# Reading a minibinder's interface, mutation by mutation

The starting design is a 67-residue helical minibinder, set against an S1 motif domain-containing protein from Candidatus Micrarchaeota. Its first helix lies across the target's strands, and its second rests beside a neighboring loop.

Target: MERRVVLPGEKIAEGRINAPNTFFGDNTTYAAVIGMVDDEGRYIPLENRYRAMVGDVVVGIVTDVRHAGYEVDLNLPEGGFIPTRDVRLTLQLGDFVICRVKSVSEVGDVDLGEVRRLPKGKIVDFPSAKVPRLIGKKSSMINLLKDYAGGDIMVGNNGYVWMSERCDMPLLLKAIKLVERKAHKSGLTDEVAAMLSKERGARPERAPEEGEQIQGEQYG

Starting design: DDDDYEERLLRRLLRRVFARFGARNSKKEVLETMKKLFERLIERYDDEEIERLEKVFEEVYEEIMRR

Predicted structure:
């Protein structure tokens, strides 16, 4: 067999293979992330992805509504699940949520709780490995971004960043891109502050929260 | 393109939906879910953004139809 690249959801093999970054269903093993299948049929993942940990605060997108609860995309091959018993609100396909990881199964399934619906806005798919830099020490970077946003921002440990409709999207996307490109550099917070100040020309003031409630709460 | 967060999100989201549901649902059911997700995600976008993202949706759609 020739080596081949496999995309998420492509079949790797019949039967169960106990390999990282795979999932199993209907007597078939599938790739969970982009990878390669070598000449011997072994699956070699090409990416390391966000790895859910109990206690993480994540941003998600509802991808299925079921009687027992909701499936949520978490920027993971494995989805998250919100049991109906854990929420009083009704979610719809495509709703944005912020949640806490309550448990992670041996196969990587994630159970979610402490669920809040987020209003309409945009989600940015930011590299989860770089999220600590986007937040910054003592929340320095994220607070800087919020000061210039004109709306609300929620950052998930999973790399999903939600921004409310009122946000200055071009300005924030420019800042977020700068953080992504230069995550390894010292002095980045000052550089981002200088860029934001130059683009706006004024001292920022944080806008009122656009969510369900005005709260200063950030899950992290 | 590295600089387009919206295209990156949509492409990855749709591929994950297919990956998770394709083993247990028909291709038609998965594609209907993808279409609904797309419509909800672009609800507040302007016409130029929608046109651009529609091309991304179509690329992923055709990719899935081939499989």
């Amino acid at each position: 067999m020739e080596r081949r690249v496999v995309l998420p959801g492509e079949k790797i093999a019949e039967g169960r293979i106990n390999a990282p970054n795979t999932f199993f269903g209907d007597n078939t093993t599938y790739a969970a992330v982009i990878g390669m299948v070598d000449d011997e049929g072994r699956y070699i993942p090409l990416e390391n992805r966000y790895r859910a940990m109990v206690g993480d605060v994540v941003v998600g997108i509802v991808t299925d509504v079921r009687h027992a609860g909701y499936e949520v995309d978490l920027n993971l091959p494995e989805g998250g699940f919100i049991p109906t018993r854990d929420v009083r609100l009704t979610l719809q396909l495509g709703d944005f949520v912020i949640c806490r990881v309550k448990s992670v199964s041996e196969v990587g399934d994630v159970d979610l709780g402490e669920v809040r619906r987020l209003p309409k806005g945009k989600i940015v798919d930011f590299p989860s490995a770089k999220v600590p830099r986007l937040i910054g020490k003592k929340s320095s970077m994220i607070n800087l971004l919020k000061d210039y946003a004109g709306g609300d921002i929620m950052v998930g440990n999973n790399g999903y960043v939600w921004m409310s409709e009122r946000c200055d999207m071009p300005l924030l996307l420019k800042a977020i891109k700068l953080v992504e490109r230069k995550a390894h550099k010292s002095g980045l917070t000052d550089e981002v502050a200088a860029m934001l100040s130059k683009e706006r020309g004024a001292r920022p003031e944080r806008a009122p929260e656009e969510g369900e409630q005005i709260q200063g709460e950030q899950y992290g | 393109d590295d600089d387009d967060y919206e295209e990156r999100l949509l492409r990855r989201l749709l591929r994950r939906v297919f990956a998770r549901f394709g083993a247990r649902n028909s291709k038609k059911e998965v594609l209907e879910t993808m279409k609904k997700l797309f419509e909800r995600l672009i609800e507040r976008y302007d016409d130029e953004e929608i046109e651009r993202l529609e091309k991304v949706f179509e690329e992923v759609y055709e990719e899935i139809m081939r499989r």

All structures and effects here are a model's predictions, plausible but untested. Each step mutates the current lead, the best design so far, which only an improvement replaces. Mutated residues are the binder's; the partners they touch are the target's.

## Step 1: Tyr5 to Leu, Arg8 to Tyr

Problem: Tyr5 contacts target Val124, Ile176, Lys177 and Glu180, while Arg8 bonds to Glu180 and Asp125's backbone. True or false: Leu5 with Tyr8 would favor binding?

Solution: False; predicted binding falls sharply, with no reliable placement. Losing both polar links to Glu180 may contribute.

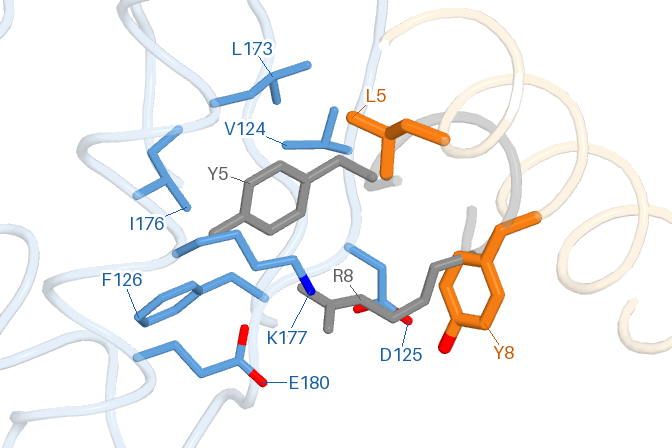
Tyr5 to Leu and Arg8 to Tyr near target Asp125 and Glu180, with old side chains gray, new ones orange and the target blue. These views use one predicted model apiece and draw its polar contacts as dashes; the description keeps to bonds found in a majority of the models.

## Step 2: Asp3 to Glu, Ala23 to Phe

Problem: Asp3 forms a salt bridge with target Lys177; Ala23 grazes Asp26. Is the Glu3/Phe23 variant likely to gain or lose affinity?

Solution: Likely to lose heavily, and its position is uncertain. Glutamate keeps the charge, so phenylalanine's bulk is suspect, though the contacts don't settle it.

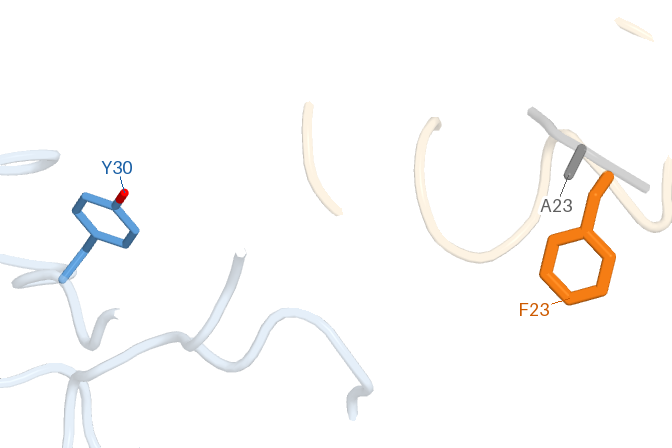
Ala23 to Phe near target Tyr30.

## Step 3: Arg20 to Asn, Arg40 to Met

Problem: Arg20 brushes target Glu71 and Glu78. Arg40 bonds to Gln92, Asp95 and Leu93's backbone. How do Asn20 and Met40 change binding?

Solution: They severely erode predicted binding, leaving no convincing fit. Both remove positive charge near acidic groups, a plausible cost.

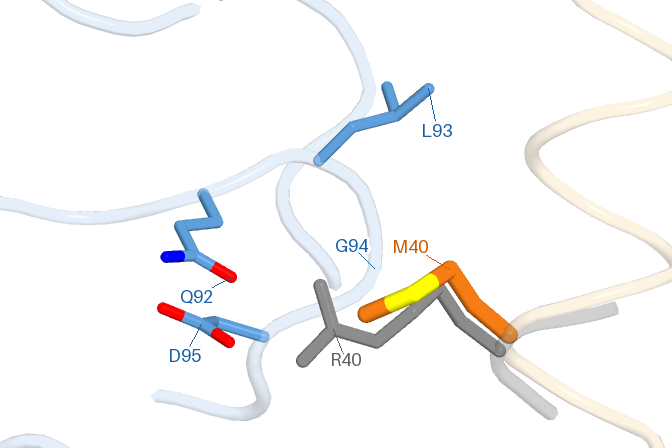
Arg40 to Met, overlaid on the lead's pose, near target Gln92 and Asp95.

## Step 4: Leu9 to Arg, Arg40 to Val

Problem: Leu9 nestles against target Ile61, Ile123, Asp125 and Tyr160; Arg40 bonds around Asp95. True or false: Arg9 with Val40 would favor binding?

Solution: False; modelled binding is far weaker, without dependable docking. Arginine probably suits the greasy patch poorly, and valine's side chain cannot hydrogen-bond.

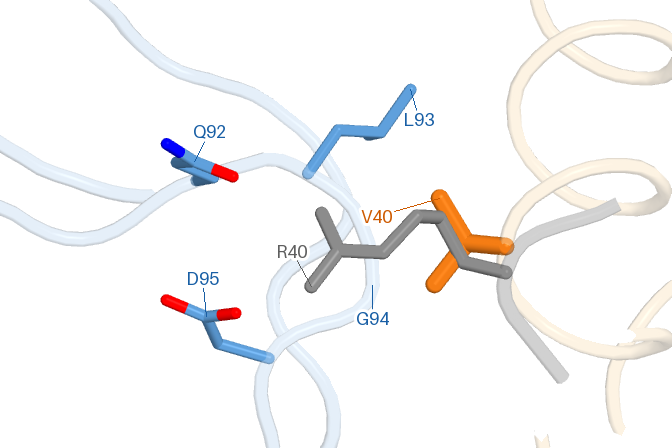
Arg40 to Val, overlaid on the lead's pose, near target Leu93 and Asp95.

## Step 5: Phe21 to Leu, Asn25 to Lys

Problem: Phe21 rests on target Asp64; Asn25, in a loop, has no steady partner. Is the Leu21/Lys25 variant likely to gain or lose affinity?

Solution: Likely to gain, and it becomes the current lead. Leu21 still touches Asp64, and Lys25 adds a salt bridge to it. That charge pairing may help, though neither mutation is tried alone.

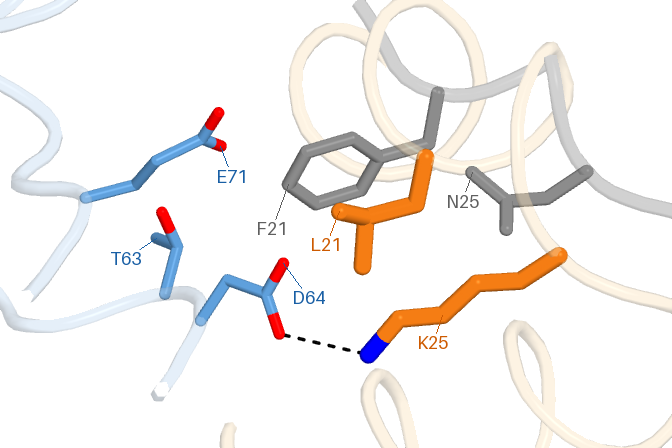
Phe21 to Leu and Asn25 to Lys near target Asp64.

## Step 6: Glu6 to Tyr, Leu10 to Met

Problem: Glu6 pairs with target Lys122; Leu10 makes no lasting contact. How do Tyr6 and Met10 change binding?

Solution: They boost predicted binding, and both carry forward. Tyr6 lies against Lys122, Val124 and Leu173, Met10 still lacks a partner, and binder Leu9 gains Val124. Covering nonpolar surface plausibly outweighs the lost salt bridge, but the credit belongs to the pair.

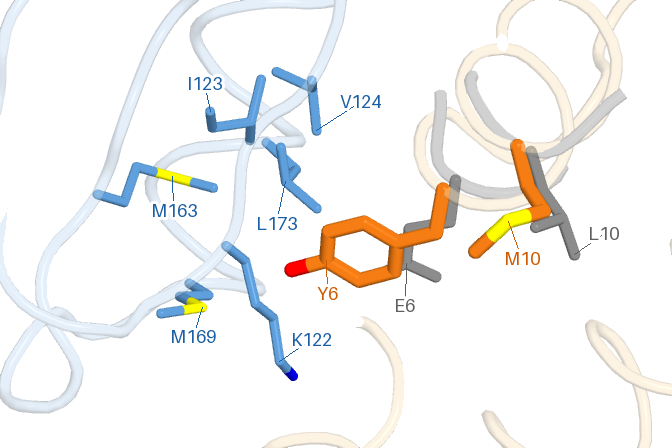
Glu6 to Tyr and Leu10 to Met near target Lys122, Val124 and Leu173.

## Step 7: Arg24 to Val, Leu41 to Gln

Problem: In the current lead, Arg24 bridges target Asp64 and Glu71, close to Arg66; Leu41 leans on Phe96. True or false: Val24 with Gln41 would favor binding?

Solution: False; expected binding drops steeply, with no trustworthy pose. Lost charge pairing or a polar amide against Phe96 could be responsible.

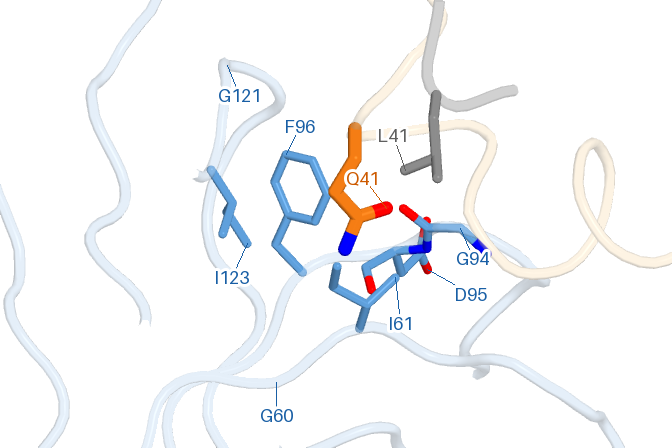
Leu41 to Gln, overlaid on the lead's pose, near target Phe96.

## Step 8: Arg8 to Tyr, Leu37 to Ile

Problem: Arg8 now bridges target Asp125 and Glu180; Leu37 touches Leu93. Is the Tyr8/Ile37 variant likely to gain or lose affinity?

Solution: Likely to lose greatly, with docking unresolved. Tyr8 also features in step 1, suggesting that these acids prefer a positive partner.

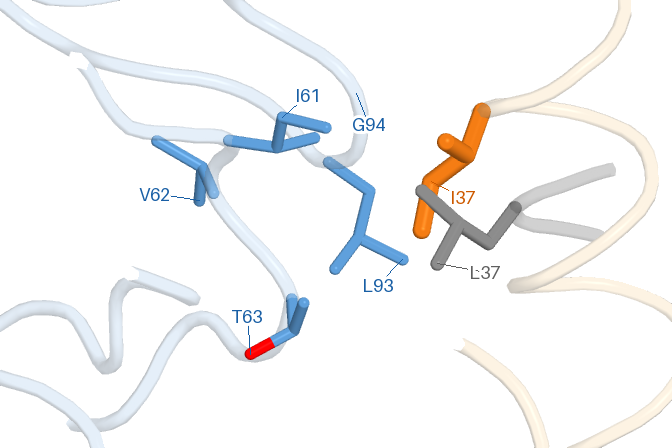
Leu37 to Ile near target Leu93.

## Step 9: Leu9 to Phe, Val17 to Ile

Problem: Leu9 covers target Ile123, Val124, Asp125 and Tyr160; Val17 meets Thr63. How do Phe9 and Ile17 change binding?

Solution: They leave predicted binding about as is, and the lead stays. Phe9 trades Asp125 for Ile61, Ile17 keeps Thr63, and a few contacts elsewhere fade. Both sites apparently accept larger hydrophobic groups.

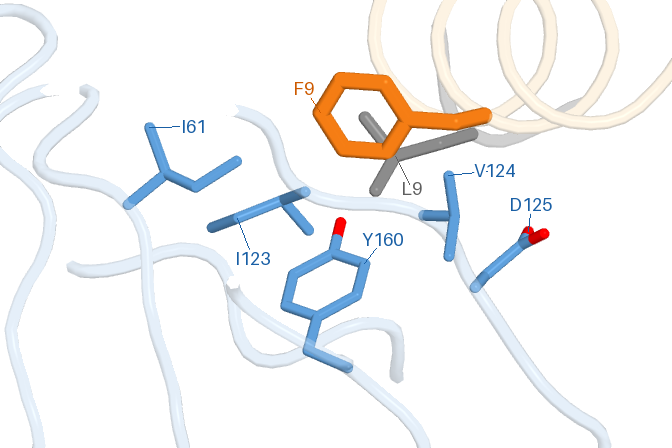
Leu9 to Phe near target Ile61, Ile123 and Tyr160.

## Step 10: Arg16 to Lys, Arg67 to Phe

Problem: Arg16 contacts target Asp73, Asn75, Leu76 and Tyr160; Arg67 has no steady partner. True or false: Lys16 with Phe67 would favor binding?

Solution: False; predicted binding barely moves, so neither is kept. Lys16 retains the bonds to Asp73 and Tyr160, probably enough here. Phe67 reaches Asp38 and Ile44, while binder Arg40 loses its Asp95 bridge.

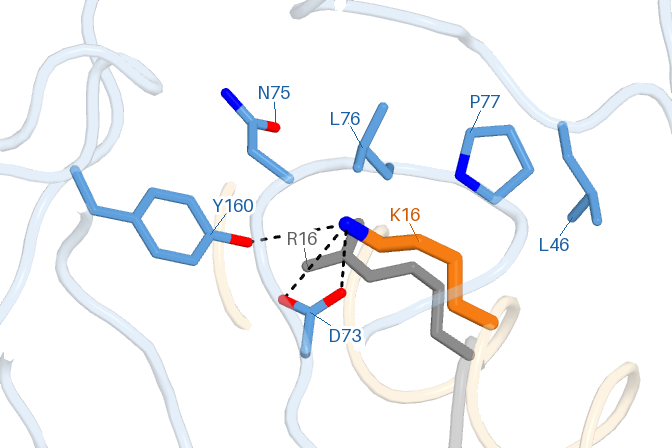
Arg16 to Lys near target Asp73 and Tyr160.

## Step 11: Arg44 to Gln, Tyr45 to Phe

Problem: Arg44 pairs with target Glu165 but crowds positive Lys120; Tyr45 rests on Lys122. Is the Gln44/Phe45 variant likely to gain or lose affinity?

Solution: Likely neither, so the lead holds. Gln44's backbone bonds to Lys122, which Phe45 still touches. Relieved repulsion may offset lost salt bridges.

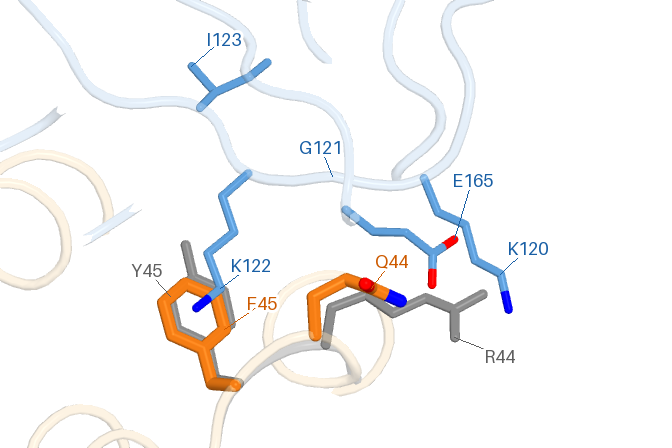
Arg44 to Gln and Tyr45 to Phe near target Lys120, Lys122 and Glu165.

## Step 12: Tyr5 to Glu, Arg44 to Ser

Problem: Tyr5 spans target Val124, Ile176, Lys177 and Glu180; Arg44 sits between Lys120 and Glu165. How do Glu5 and Ser44 change binding?

Solution: Computed binding stays about level, and neither is adopted. Glu5 touches only Lys177, binder Arg8 loses Glu180, and Ser44 bonds to Glu165 and Gly121's backbone. Tyr5 seems replaceable despite its broad footprint.

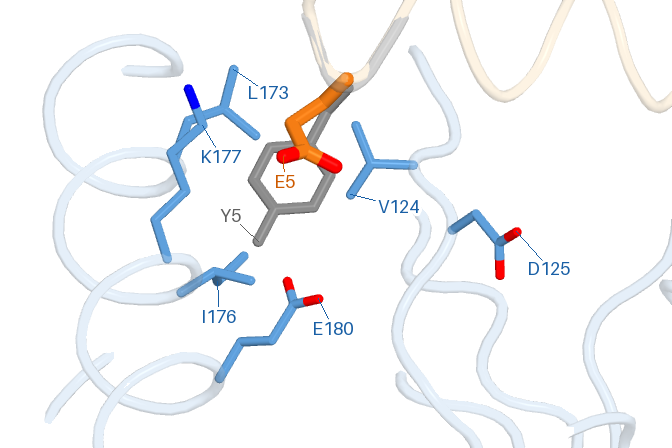
Tyr5 to Glu near target Lys177 and Glu180.

## Step 13: Arg16 to Ser, Arg20 to Glu

Problem: Arg16 bridges target Asp73; Arg20 now bonds to Glu78's backbone. True or false: Ser16 with Glu20 would favor binding?

Solution: False; predicted binding is much poorer, with no settled arrangement. Serine lacks lysine's reach and charge, and glutamate probably repels this acidic stretch.

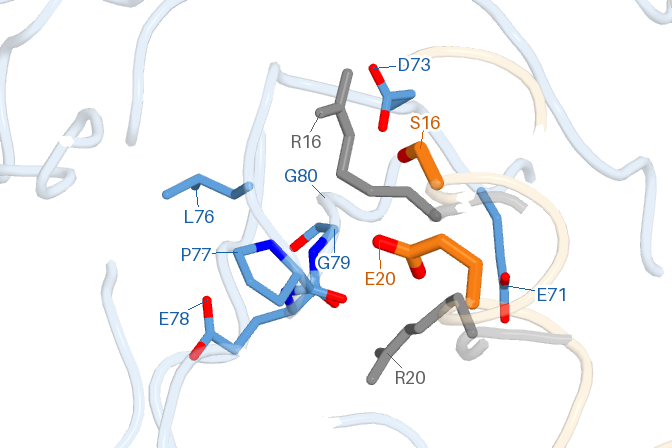
Arg16 to Ser and Arg20 to Glu, overlaid on the lead's pose, near target Asp73 and Glu78.

## Step 14: Leu13 to Ile, Arg24 to Phe

Problem: Leu13 touches target Ile61 and Asp73; Arg24 bridges Asp64 and Glu71. Is the Ile13/Phe24 variant likely to gain or lose affinity?

Solution: Likely to lose badly, and the model cannot place it reliably. As in step 7, position 24 loses its charge, though isoleucine's branching could also disturb the helix.

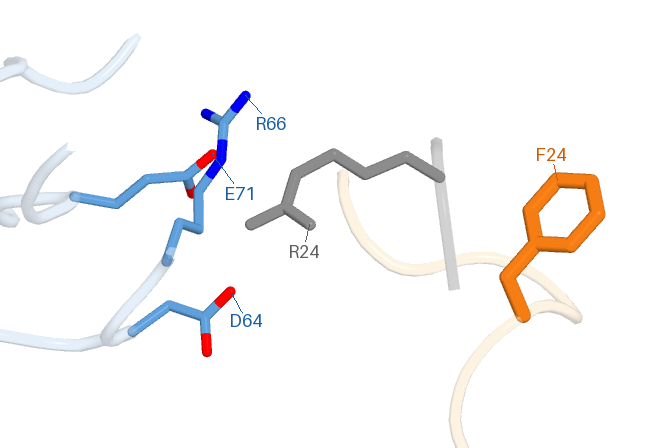
Arg24 to Phe, overlaid on the lead's pose, near target Asp64, Arg66 and Glu71.

## Step 15: Arg40 to Ser, Tyr45 to Arg

Problem: Arg40 bonds to target Gln92, Leu93 and Asp95; Tyr45 lies on Lys122. How do Ser40 and Arg45 change binding?

Solution: They erode predicted binding sharply. Ser40 keeps only the Leu93 backbone bond, Arg45 puts like charge beside Lys122, and binder Tyr5 and Arg8 shed contacts. Lost bonds and repulsion probably both contribute.

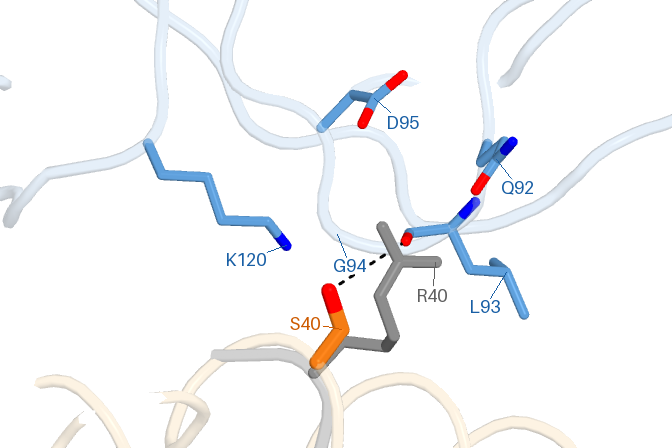
Arg40 to Ser near target Gln92, Leu93 and Asp95.

## What the target wants

The best design comes from step 6 and carries Tyr6, Met10, Leu21 and Lys25. Its modelled interface is confident, and its predicted binding far exceeds the start's.

Final design: DDDDYYERLMRRLLRRVFARLGARKSKKEVLETMKKLFERLIERYDDEEIERLEKVFEEVYEEIMRR

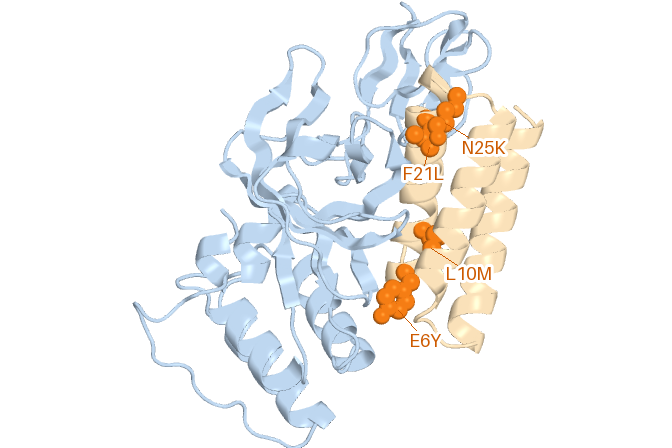
The final complex, target pale blue and binder pale orange, with changed side chains as orange spheres.

Since mutations come in pairs, each position's role is inferred. The predictions favor positive binder side chains facing the target's acids: Arg8 at Asp125 and Glu180, arginine or lysine at 16 by Asp73, Arg20 near Glu78, and Arg24 and Lys25 at Asp64. They also favor Arg40's reach to the loop around Leu93.

Nonpolar contacts complete the predicted interface: Tyr6 on target Val124 and Leu173, leucine or phenylalanine at 9, leucines at 13, 37 and 41, and an aromatic ring at 45. Binder positions 5 and 44 look more forgiving. The predictions discourage stripping charge from the acid-facing positions, placing arginine at 9 or 45, and adding bulk at 23.